Side-Chain Changes in a Nanobody Modeled Against Omega-Protein

The target was Omega-protein from the Terrabacteria group, possibly a single domain of it: MATLVIVESPAKAKKIAGYLGQGYIVRASLGHVRDLPASKGEIPERYRQEPWAPLGVHPQTFTPIYVVPAAKRQPVRELQQLALKADAVLFASDMDREGEAISYHLSRLLKVDQPVRLVFTEITREALQEALRNTRPLDLRLVAAQEARRVIDRLVGYRVSPLLWTSVGGKLSAGRVQSAALMLLASREMARMKFRAATF

The starting nanobody, numbered sequentially along its chain as the target is, had this sequence: EVQLVESGGGLVQPGGSLRLSCAASGGTSSIYAIGWFRQAPGKEREFVAAIRRDDGITAYADSVKGRFTISADNSKNTAYLQMNSLKPEDTAVYYCAKLSSGRASDWGQGTLVTVSS

A model of the two together, with the target as the first chain:
């Protein structure tokens, strides 16, 4: 059995595999593996009757619909098969909100309950050995921040005003990735709207 | 807590076939994947095959790929290992286990498979 290491690009995967050697399988995620639906055809059947489904975000709870894009289905399936037989899975995407979100979505698709991040600043044998000794858990605050930004970008793109979020008065559920960051962004947008309305 | 019971082991000639069953009972709603492992005399336990119950994603050891097929019947809480083109090196005690996050647990008692002419 081997440890599966998932990185963002094939070039990084090949280089890292050369340094880690036997006992490791290194593969690339090729970017985001789940996102909001890009088209009506991507909307899951259980949501097709909902009037909000084309938005991809529930209008009261702000719960996103995440789907695996068609182009990512086969790469994701290959990673799922590798993870199923691996002794461990390490998530080695970049150290930012996008990399953390990619790691989160992969962990859900691969059924990894406590995802472990492999963090390094350069691709050298020494840096990788140090990273293996100093792993960390997934940072759920970064994941929530990225989800909040993605949700707000979708709502802004559909021209959905934060004022339509009348239920957002501090009642967003902890069971969904509706975070303090989303509340802060919505509050800033509401303040901007009030300022423009009251210019005189 | 989950209990797993293997069955279907026996003696078979090289090139023959055998089907193993892994029946689950107890808290079976917590099982999202079942794996088969084997241990030959004097060797460490090794992975053979696994299946995810909810979507049927499978994985196989290279040594059995193309010869063994894992399947599941979720209505019976049972996983099956169809073993074809059996070889003497497939001789081992076969165990099933619950898989979670790359960890096997709730091991069965094992069923012996002997491949000999």
């Amino acid at each position: 059995m081997a440890t599966l290491v998932i990185v963002e690009s094939p070039a990084k995967a090949k280089k890292i595999a050369g340094y880690l050697g036997q006992g490791y399988i290194v593969r690339a995620s090729l970017g985001h593996v789940r996102d909001l639906p890009a088209s009506k055809g991507e909307i899951p059947e259980r949501y097709r009757q909902e009037p909000w489904a084309p938005l991809g975000v529930h209008p009261q709870t702000f719960t996103p619909i995440y789907v695996v894009p068609a182009a990512k289905r086969q790469p994701v399936r290959e990673l799922q098969q590798l993870a199923l037989k691996a002794d461990a899975v390490l998530f080695a995407s970049d150290m930012d909100r996008e990399g953390e979100a990619i790691s989160y979505h992969l962990s859900r698709l691969l059924k990894v309950d406590q995802p472990v991040r492999l963090v390094f600043t350069e691709i050298t044998r020494e840096a990788l050995q140090e990273a293996l000794r100093n792993t960390r858990p997934l940072d759920l605050r970064l994941v929530a921040a990225q989800e909040a930004r993605r949700v707000i970008d979708r709502l802004v793109g559909y021209r959905v005003s934060p004022l339509l979020w009348t239920s957002v008065g501090g009642k967003l559920s902890a069971g969904r990735v509706q975070s303090a960051a989303l509340m802060l962004l919505a509050s800033r947008e509401m303040a901007r709207m009030k300022f423009r309305a009251a210019t005189f | 807590e989950v209990q797993l019971v293997e069955s279907g082991g026996g003696l078979v000639q090289p090139g023959g076939s055998l089907r193993l069953s892994c029946a689950a009972s107890g808290g079976t709603s917590s099982i999202y994947a079942i794996g088969w492992f084997r241990q030959a005399p004097g060797k460490e336990r090794e992975f053979v095959a696994a299946i995810r119950r909810d979507d049927g994603i499978t994985a196989y050891a290279d040594s059995v790929k193309g010869r063994f097929t894992i399947s599941a019947d979720n209505s019976k809480n049972t996983a099956y290992l169809q073993m074809n083109s059996l070889k003497p090196e497939d001789t081992a005690v076969y165990y099933c286990a619950k898989l979670s996050s790359g960890r096997a647990s709730d091991w069965g008692q094992g069923t012996l498979v002997t491949v000999s002419s």

Every structure and effect described here comes from prediction, and none was measured.

The first variant combined I57→S in the binder's CDR2 with S100→N in CDR3. Its predicted grip on the target was far looser than before. I57 had rested against target helix residues R77, Q80 and Q81, whereas S100 only grazed target D113. Serine offers much less nonpolar surface than isoleucine, a plausible cause, but the variant could not be placed reliably on the target and neither change was isolated. The starting design remained the parent sequence, the best so far and the basis for further changes.

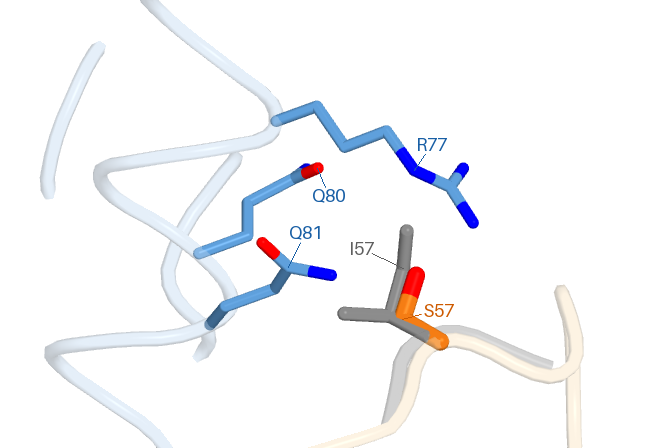
I57→S overlaid on the parent's pose near target R77, Q80 and Q81, with the old side chain gray, the new one orange and target residues blue. In every panel, a dashed line is a polar contact in that particular model; the description keeps to bonds found in a majority of the models.

With I51→N, R52→G and T58→N in CDR2 and G102→S in CDR3, the binder was predicted to hold the target much less firmly. Three of the replaced residues had made only glancing contacts. R52, however, had lain against target Q80, L84 and K111 and hydrogen-bonded to the backbone of target L109. Glycine could supply none of this, although any of the four changes may have contributed. No dependable binding geometry emerged, and none of them was kept.

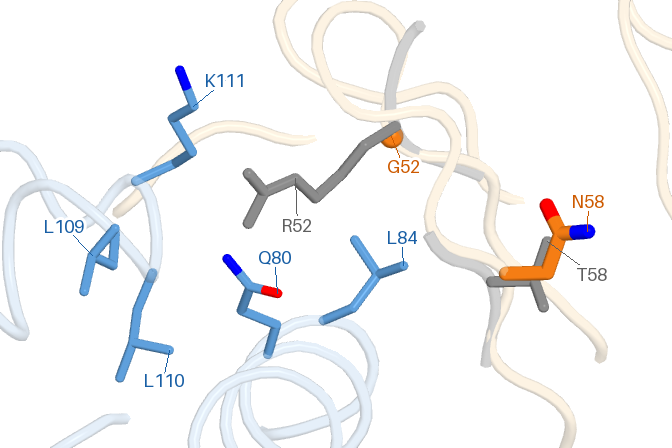
R52→G and T58→N overlaid on the parent's pose, with target Q80, L84, L109, L110 and K111.

When L99→F was modeled in CDR3, the complex was destabilized. The leucine had just reached target L84, and the phenylalanine packed against it. Closer contact between two hydrophobic groups is usually favorable, so the contacts did not explain the result. L99 stayed.

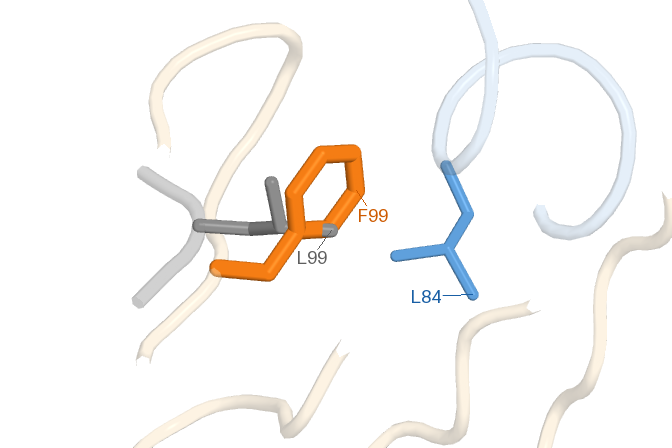
L99→F beside target L84.

A variant pairing Y32→S in CDR1 with A50→T in CDR2 might well, by prediction, bind far less tightly than the parent sequence. Y32 had lain along target K111 and hydrogen-bonded to its backbone, while A50 sat against target L84. One change removed an aromatic ring, and the other put a branched, polar group beside a leucine. Either could have been costly, but the variant's placement was too uncertain to tell. Both were dropped.

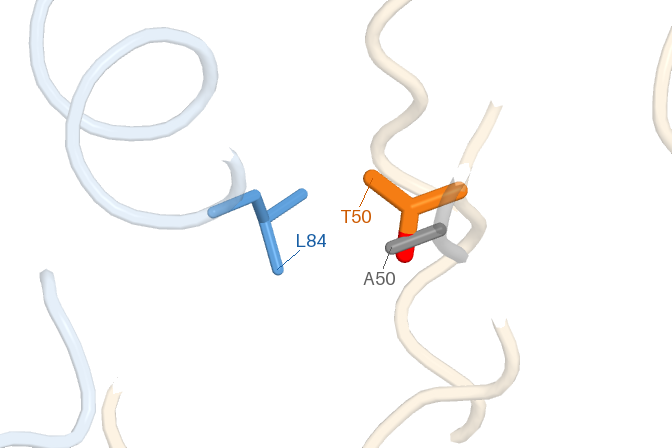
A50→T beside target L84.

The R52→Q variant's modeled grip was looser than the parent's. Glutamine removed a positive charge close to that of target K111, but it only brushed L84 and K111, giving up the arginine's packing and its bond to the target's L109 backbone. A hydrogen bond from the backbone of binder Y60 to target K85 also disappeared. In this setting, the lost contacts apparently outweighed any relief of repulsion, and R52 was retained.

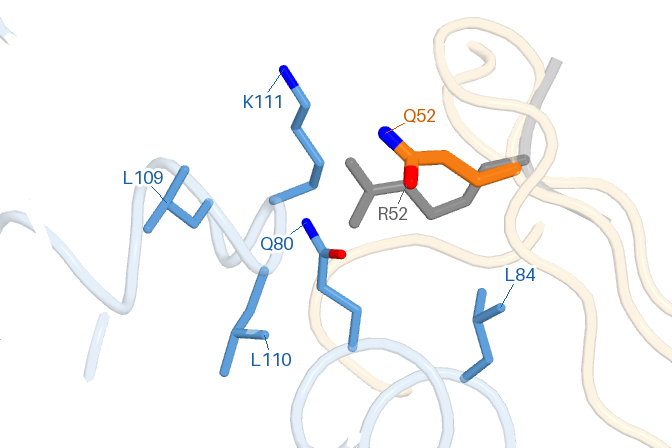
R52→Q among target Q80, L84, L109, L110 and K111.

With Y32→H and A33→R in CDR1, I51→L in CDR2 and G102→N in CDR3, the binder was expected to hold the target less firmly. Histidine made no lasting contact where tyrosine had engaged target K111. R33 skimmed target L84 and K111, L51 remained marginal, and N102 brushed several target residues, including A83, A86 and D87, without gaining a firm hold. Losing the tyrosine's contacts was a likely but unproven cause, and the parent was unchanged.

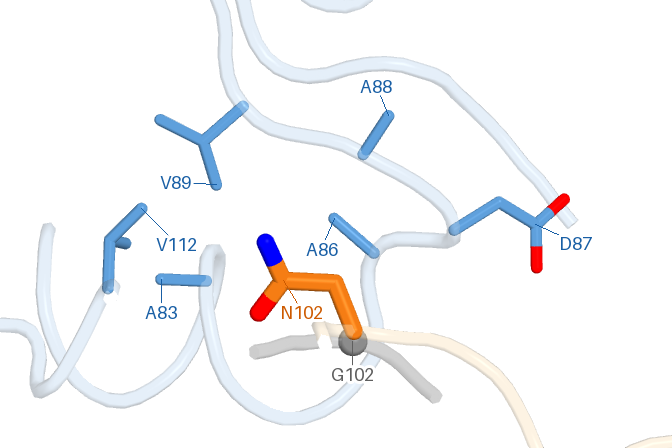
G102→N near target A83, A86, D87, A88, V89 and V112.

When S100→N and S101→G were modeled together in CDR3, the complex was stabilized. Unlike the serine before it, N100 packed against target D113 and hydrogen-bonded to both its side chain and its backbone. Position 101 exchanged a bond to the D113 backbone for a main-chain pairing with target K111, and binder G102 formed a similar pairing with target A83. The bond between binder Y60 and target K85 was lost. Glycine probably let the loop approach closely while the asparagine amide secured D113, though their shares could not be separated. This variant became the parent sequence.

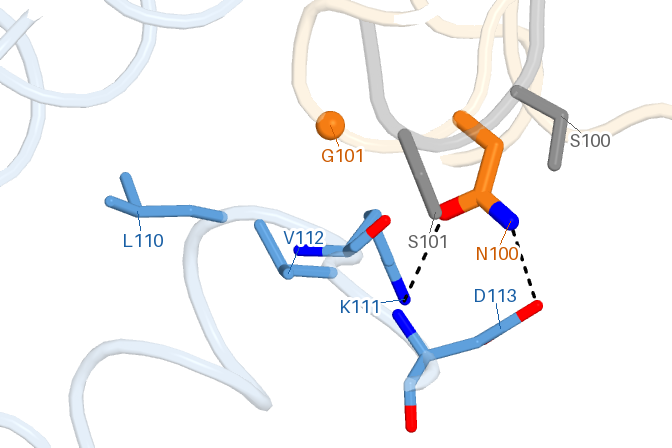
S100→N and S101→G alongside target L110, K111, V112 and D113.

Taken alone, R52→Y might well give tighter predicted binding than this new parent. Tyrosine preserved the arginine's packing against target Q80, L84 and K111 and added L110. In place of the bond to target L109, it hydrogen-bonded to the backbones of Q80 and L110. A neutral ring with a hydroxyl seemed to suit this spot, removing the like charge beside K111 while keeping the contact that glutamine had surrendered. Y52 was carried forward.

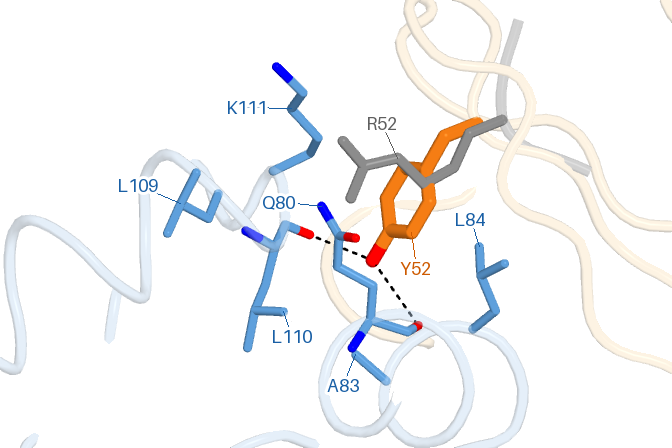
R52→Y among target Q80, A83, L84, L109, L110 and K111.

The next variant carried I57→G and G101→V, and its computed grip was much looser than before. In the parent, I57 rested on target R77 and Q80, while G101 lay lightly against target A83, A88, V89 and L110 through V112. The changes stripped a side chain from the helix contact and added a branched one where room may have been scarce. Without a trustworthy model of the complex, the cause stayed open, and both were discarded.

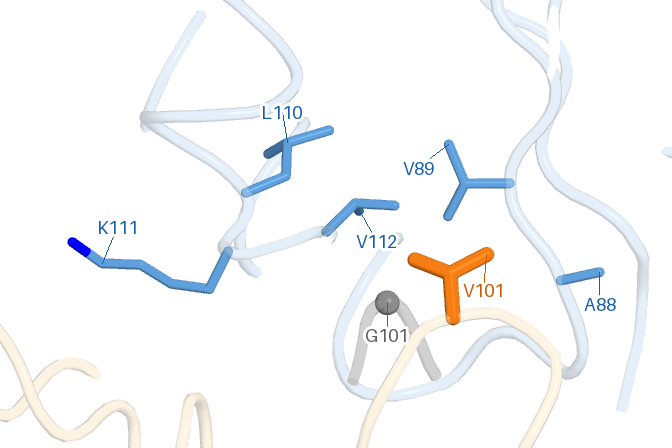
G101→V overlaid on the parent's pose near target A88, V89, L110, K111 and V112.

With I57→K, the binder held the target far less firmly in the prediction, and no convincing bound arrangement was found. This single change showed that position 57 mattered in its own right. Lysine would have replaced the isoleucine's nonpolar contact with target R77 and Q80 by a flexible chain bearing the same charge as R77. It was not adopted.

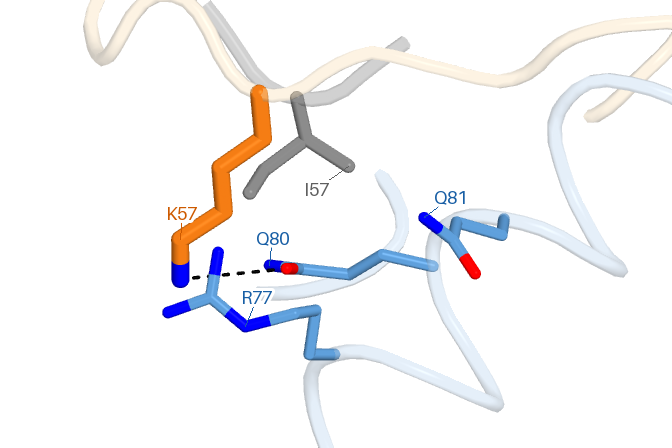
I57→K beside target R77, Q80 and Q81.

When A50→M was modeled, the complex was strongly destabilized and its geometry became uncertain. The alanine's methyl group already reached target L84, so methionine, although hydrophobic, probably did not fit. Limited space would also be consistent with the earlier variant containing T50. Alanine was retained.

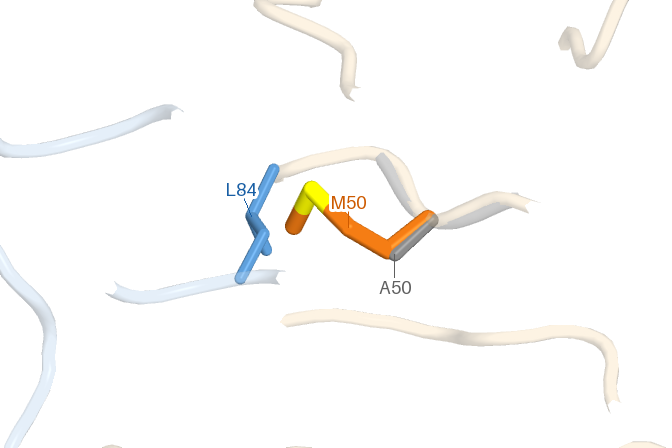
A50→M overlaid on the parent's pose beside target L84.

On its own, I57→E might well leave predicted binding far weaker than the parent's. Glutamate could in principle have paired with target R77, but the variant found no reliable position on the target. Since both charges had fared badly, the isoleucine's value probably lay in covering the nonpolar portions of target R77 and Q80. The parent again stood.

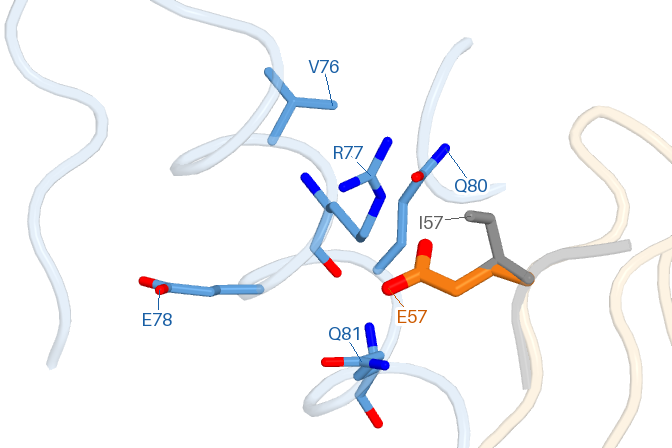
I57→E overlaid on the parent's pose near target V76, R77, E78, Q80 and Q81.

Another variant joined Y52→T, I57→L and T58→V in CDR2 with L99→A in CDR3. Its predicted grip was tighter than before. L57 covered target Q81 as well as R77 and Q80, and V58 kept the threonine's backbone hydrogen bond to Q81. A99, like the leucine, only grazed target L84. So did T52, which gave up the tyrosine's hydrogen bonds and extensive packing.

Contacts also shifted elsewhere. Binder Y60 regained its bond to target K85, binder D62 formed a salt bridge with that lysine, and N100 packed against target K111. Meanwhile, binder D54 lost its salt bridge to K111, A59 its packing on L84, and N100 its bond to the D113 backbone. The binder may have settled differently against the helix, making a large residue at 52 dispensable. No single change could be credited, and all four entered the parent sequence.

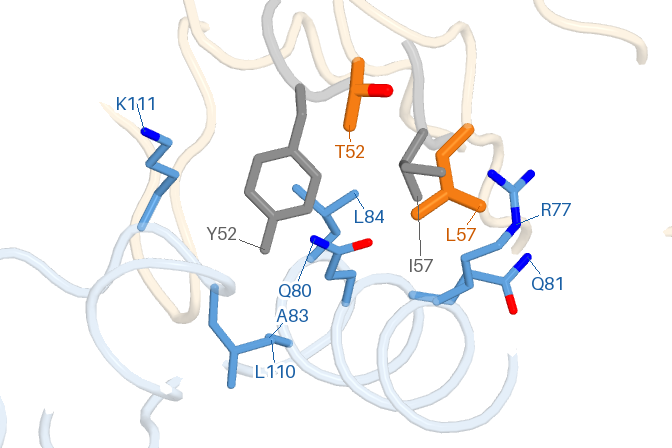
Y52→T and I57→L with target R77, Q80, Q81, A83, L84, L110 and K111.

With G101→Y, the modeled binder held the target much less firmly. Glycine had formed main-chain hydrogen bonds with target L110 and K111, and tyrosine instead packed against target A83 and L84. Binder T52 and A59 also gained packing on L84, but N100 lost its packing on K111 and its bond to D113. The ring seemingly displaced CDR3 from the target's backbone, at a cost the added packing did not repay. G101 was kept.

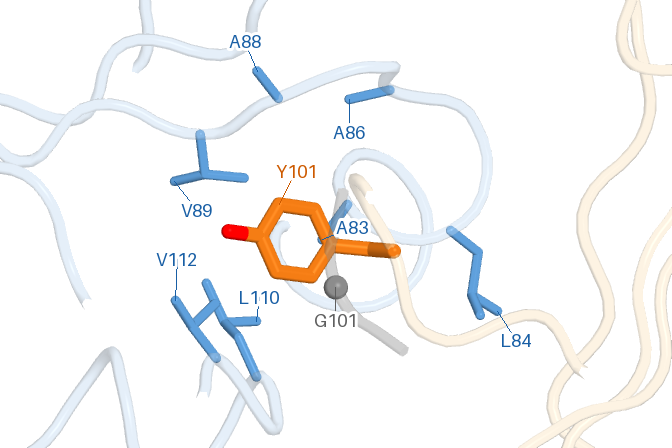
G101→Y among target A83, L84, A86, A88, V89, L110 and V112.

When Y32→I and L57→A were modeled together, the complex was greatly destabilized and could not be positioned with confidence. Y32 had rested against target L84 and K111, and L57 against target R77, Q80 and Q81. Both replacements were nonpolar but smaller, suggesting that size and shape mattered at one or both sites. Neither was kept.

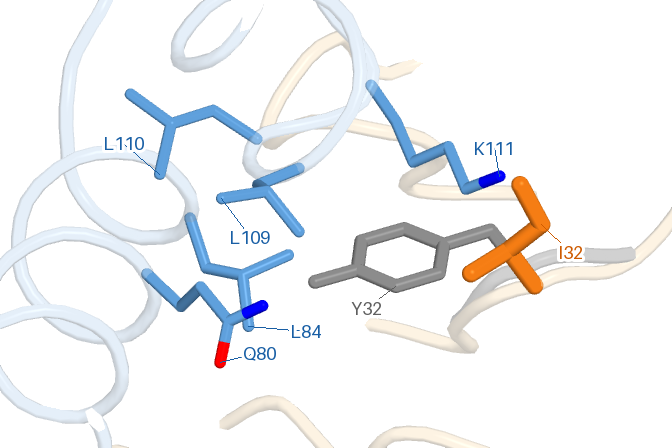
Y32→I overlaid on the parent's pose near target Q80, L84, L109, L110 and K111.

The best design overall carried T52, L57, V58, A99, N100 and G101. It had a confidently modeled interface and was predicted to bind far more tightly than the starting nanobody.

Its sequence was: EVQLVESGGGLVQPGGSLRLSCAASGGTSSIYAIGWFRQAPGKEREFVAAITRDDGLVAYADSVKGRFTISADNSKNTAYLQMNSLKPEDTAVYYCAKANGGRASDWGQGTLVTVSS

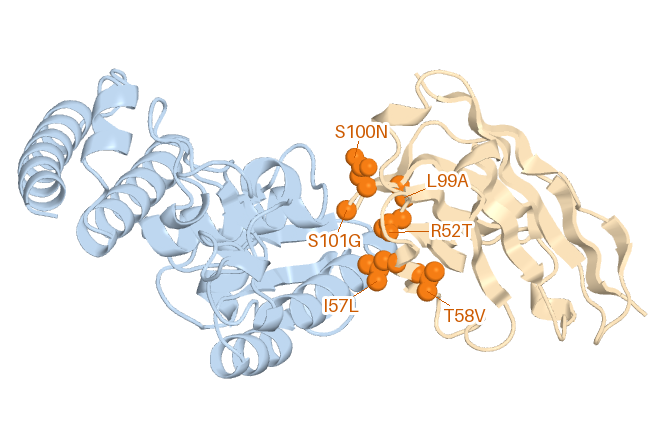
The final complex, with the target pale blue, the binder pale orange and the side chains that differ from the start shown as orange spheres.

Against this target, the predictions favored nonpolar coverage of the helix spanning R77 to K85, together with close hydrogen bonding to the stretch from L110 to D113. On the helix, they favored leucine or isoleucine at binder position 57, over target R77, Q80 and Q81, and a small alanine at 50, against target L84. Binder F47 and Y32 also packed on L84, and every variant that replaced Y32 fared worse, though always alongside other changes. The backbones of binder V58 and Y60 bonded to target Q81 and K85, and binder D62 supplied a counter-charge for K85.

In CDR3, the favored arrangement had asparagine at 100 and arginine at 103 engaging target D113, with glycines at 101 and 102 pairing with the target's backbone. Position 52 depended on its surroundings: tyrosine improved on arginine, yet threonine served in the best design. The predictions argued against charge at 57 and added bulk at 50, 99 or 101, and, less directly, against very short side chains at 57. Extra packing on target L84 did not by itself make a better design.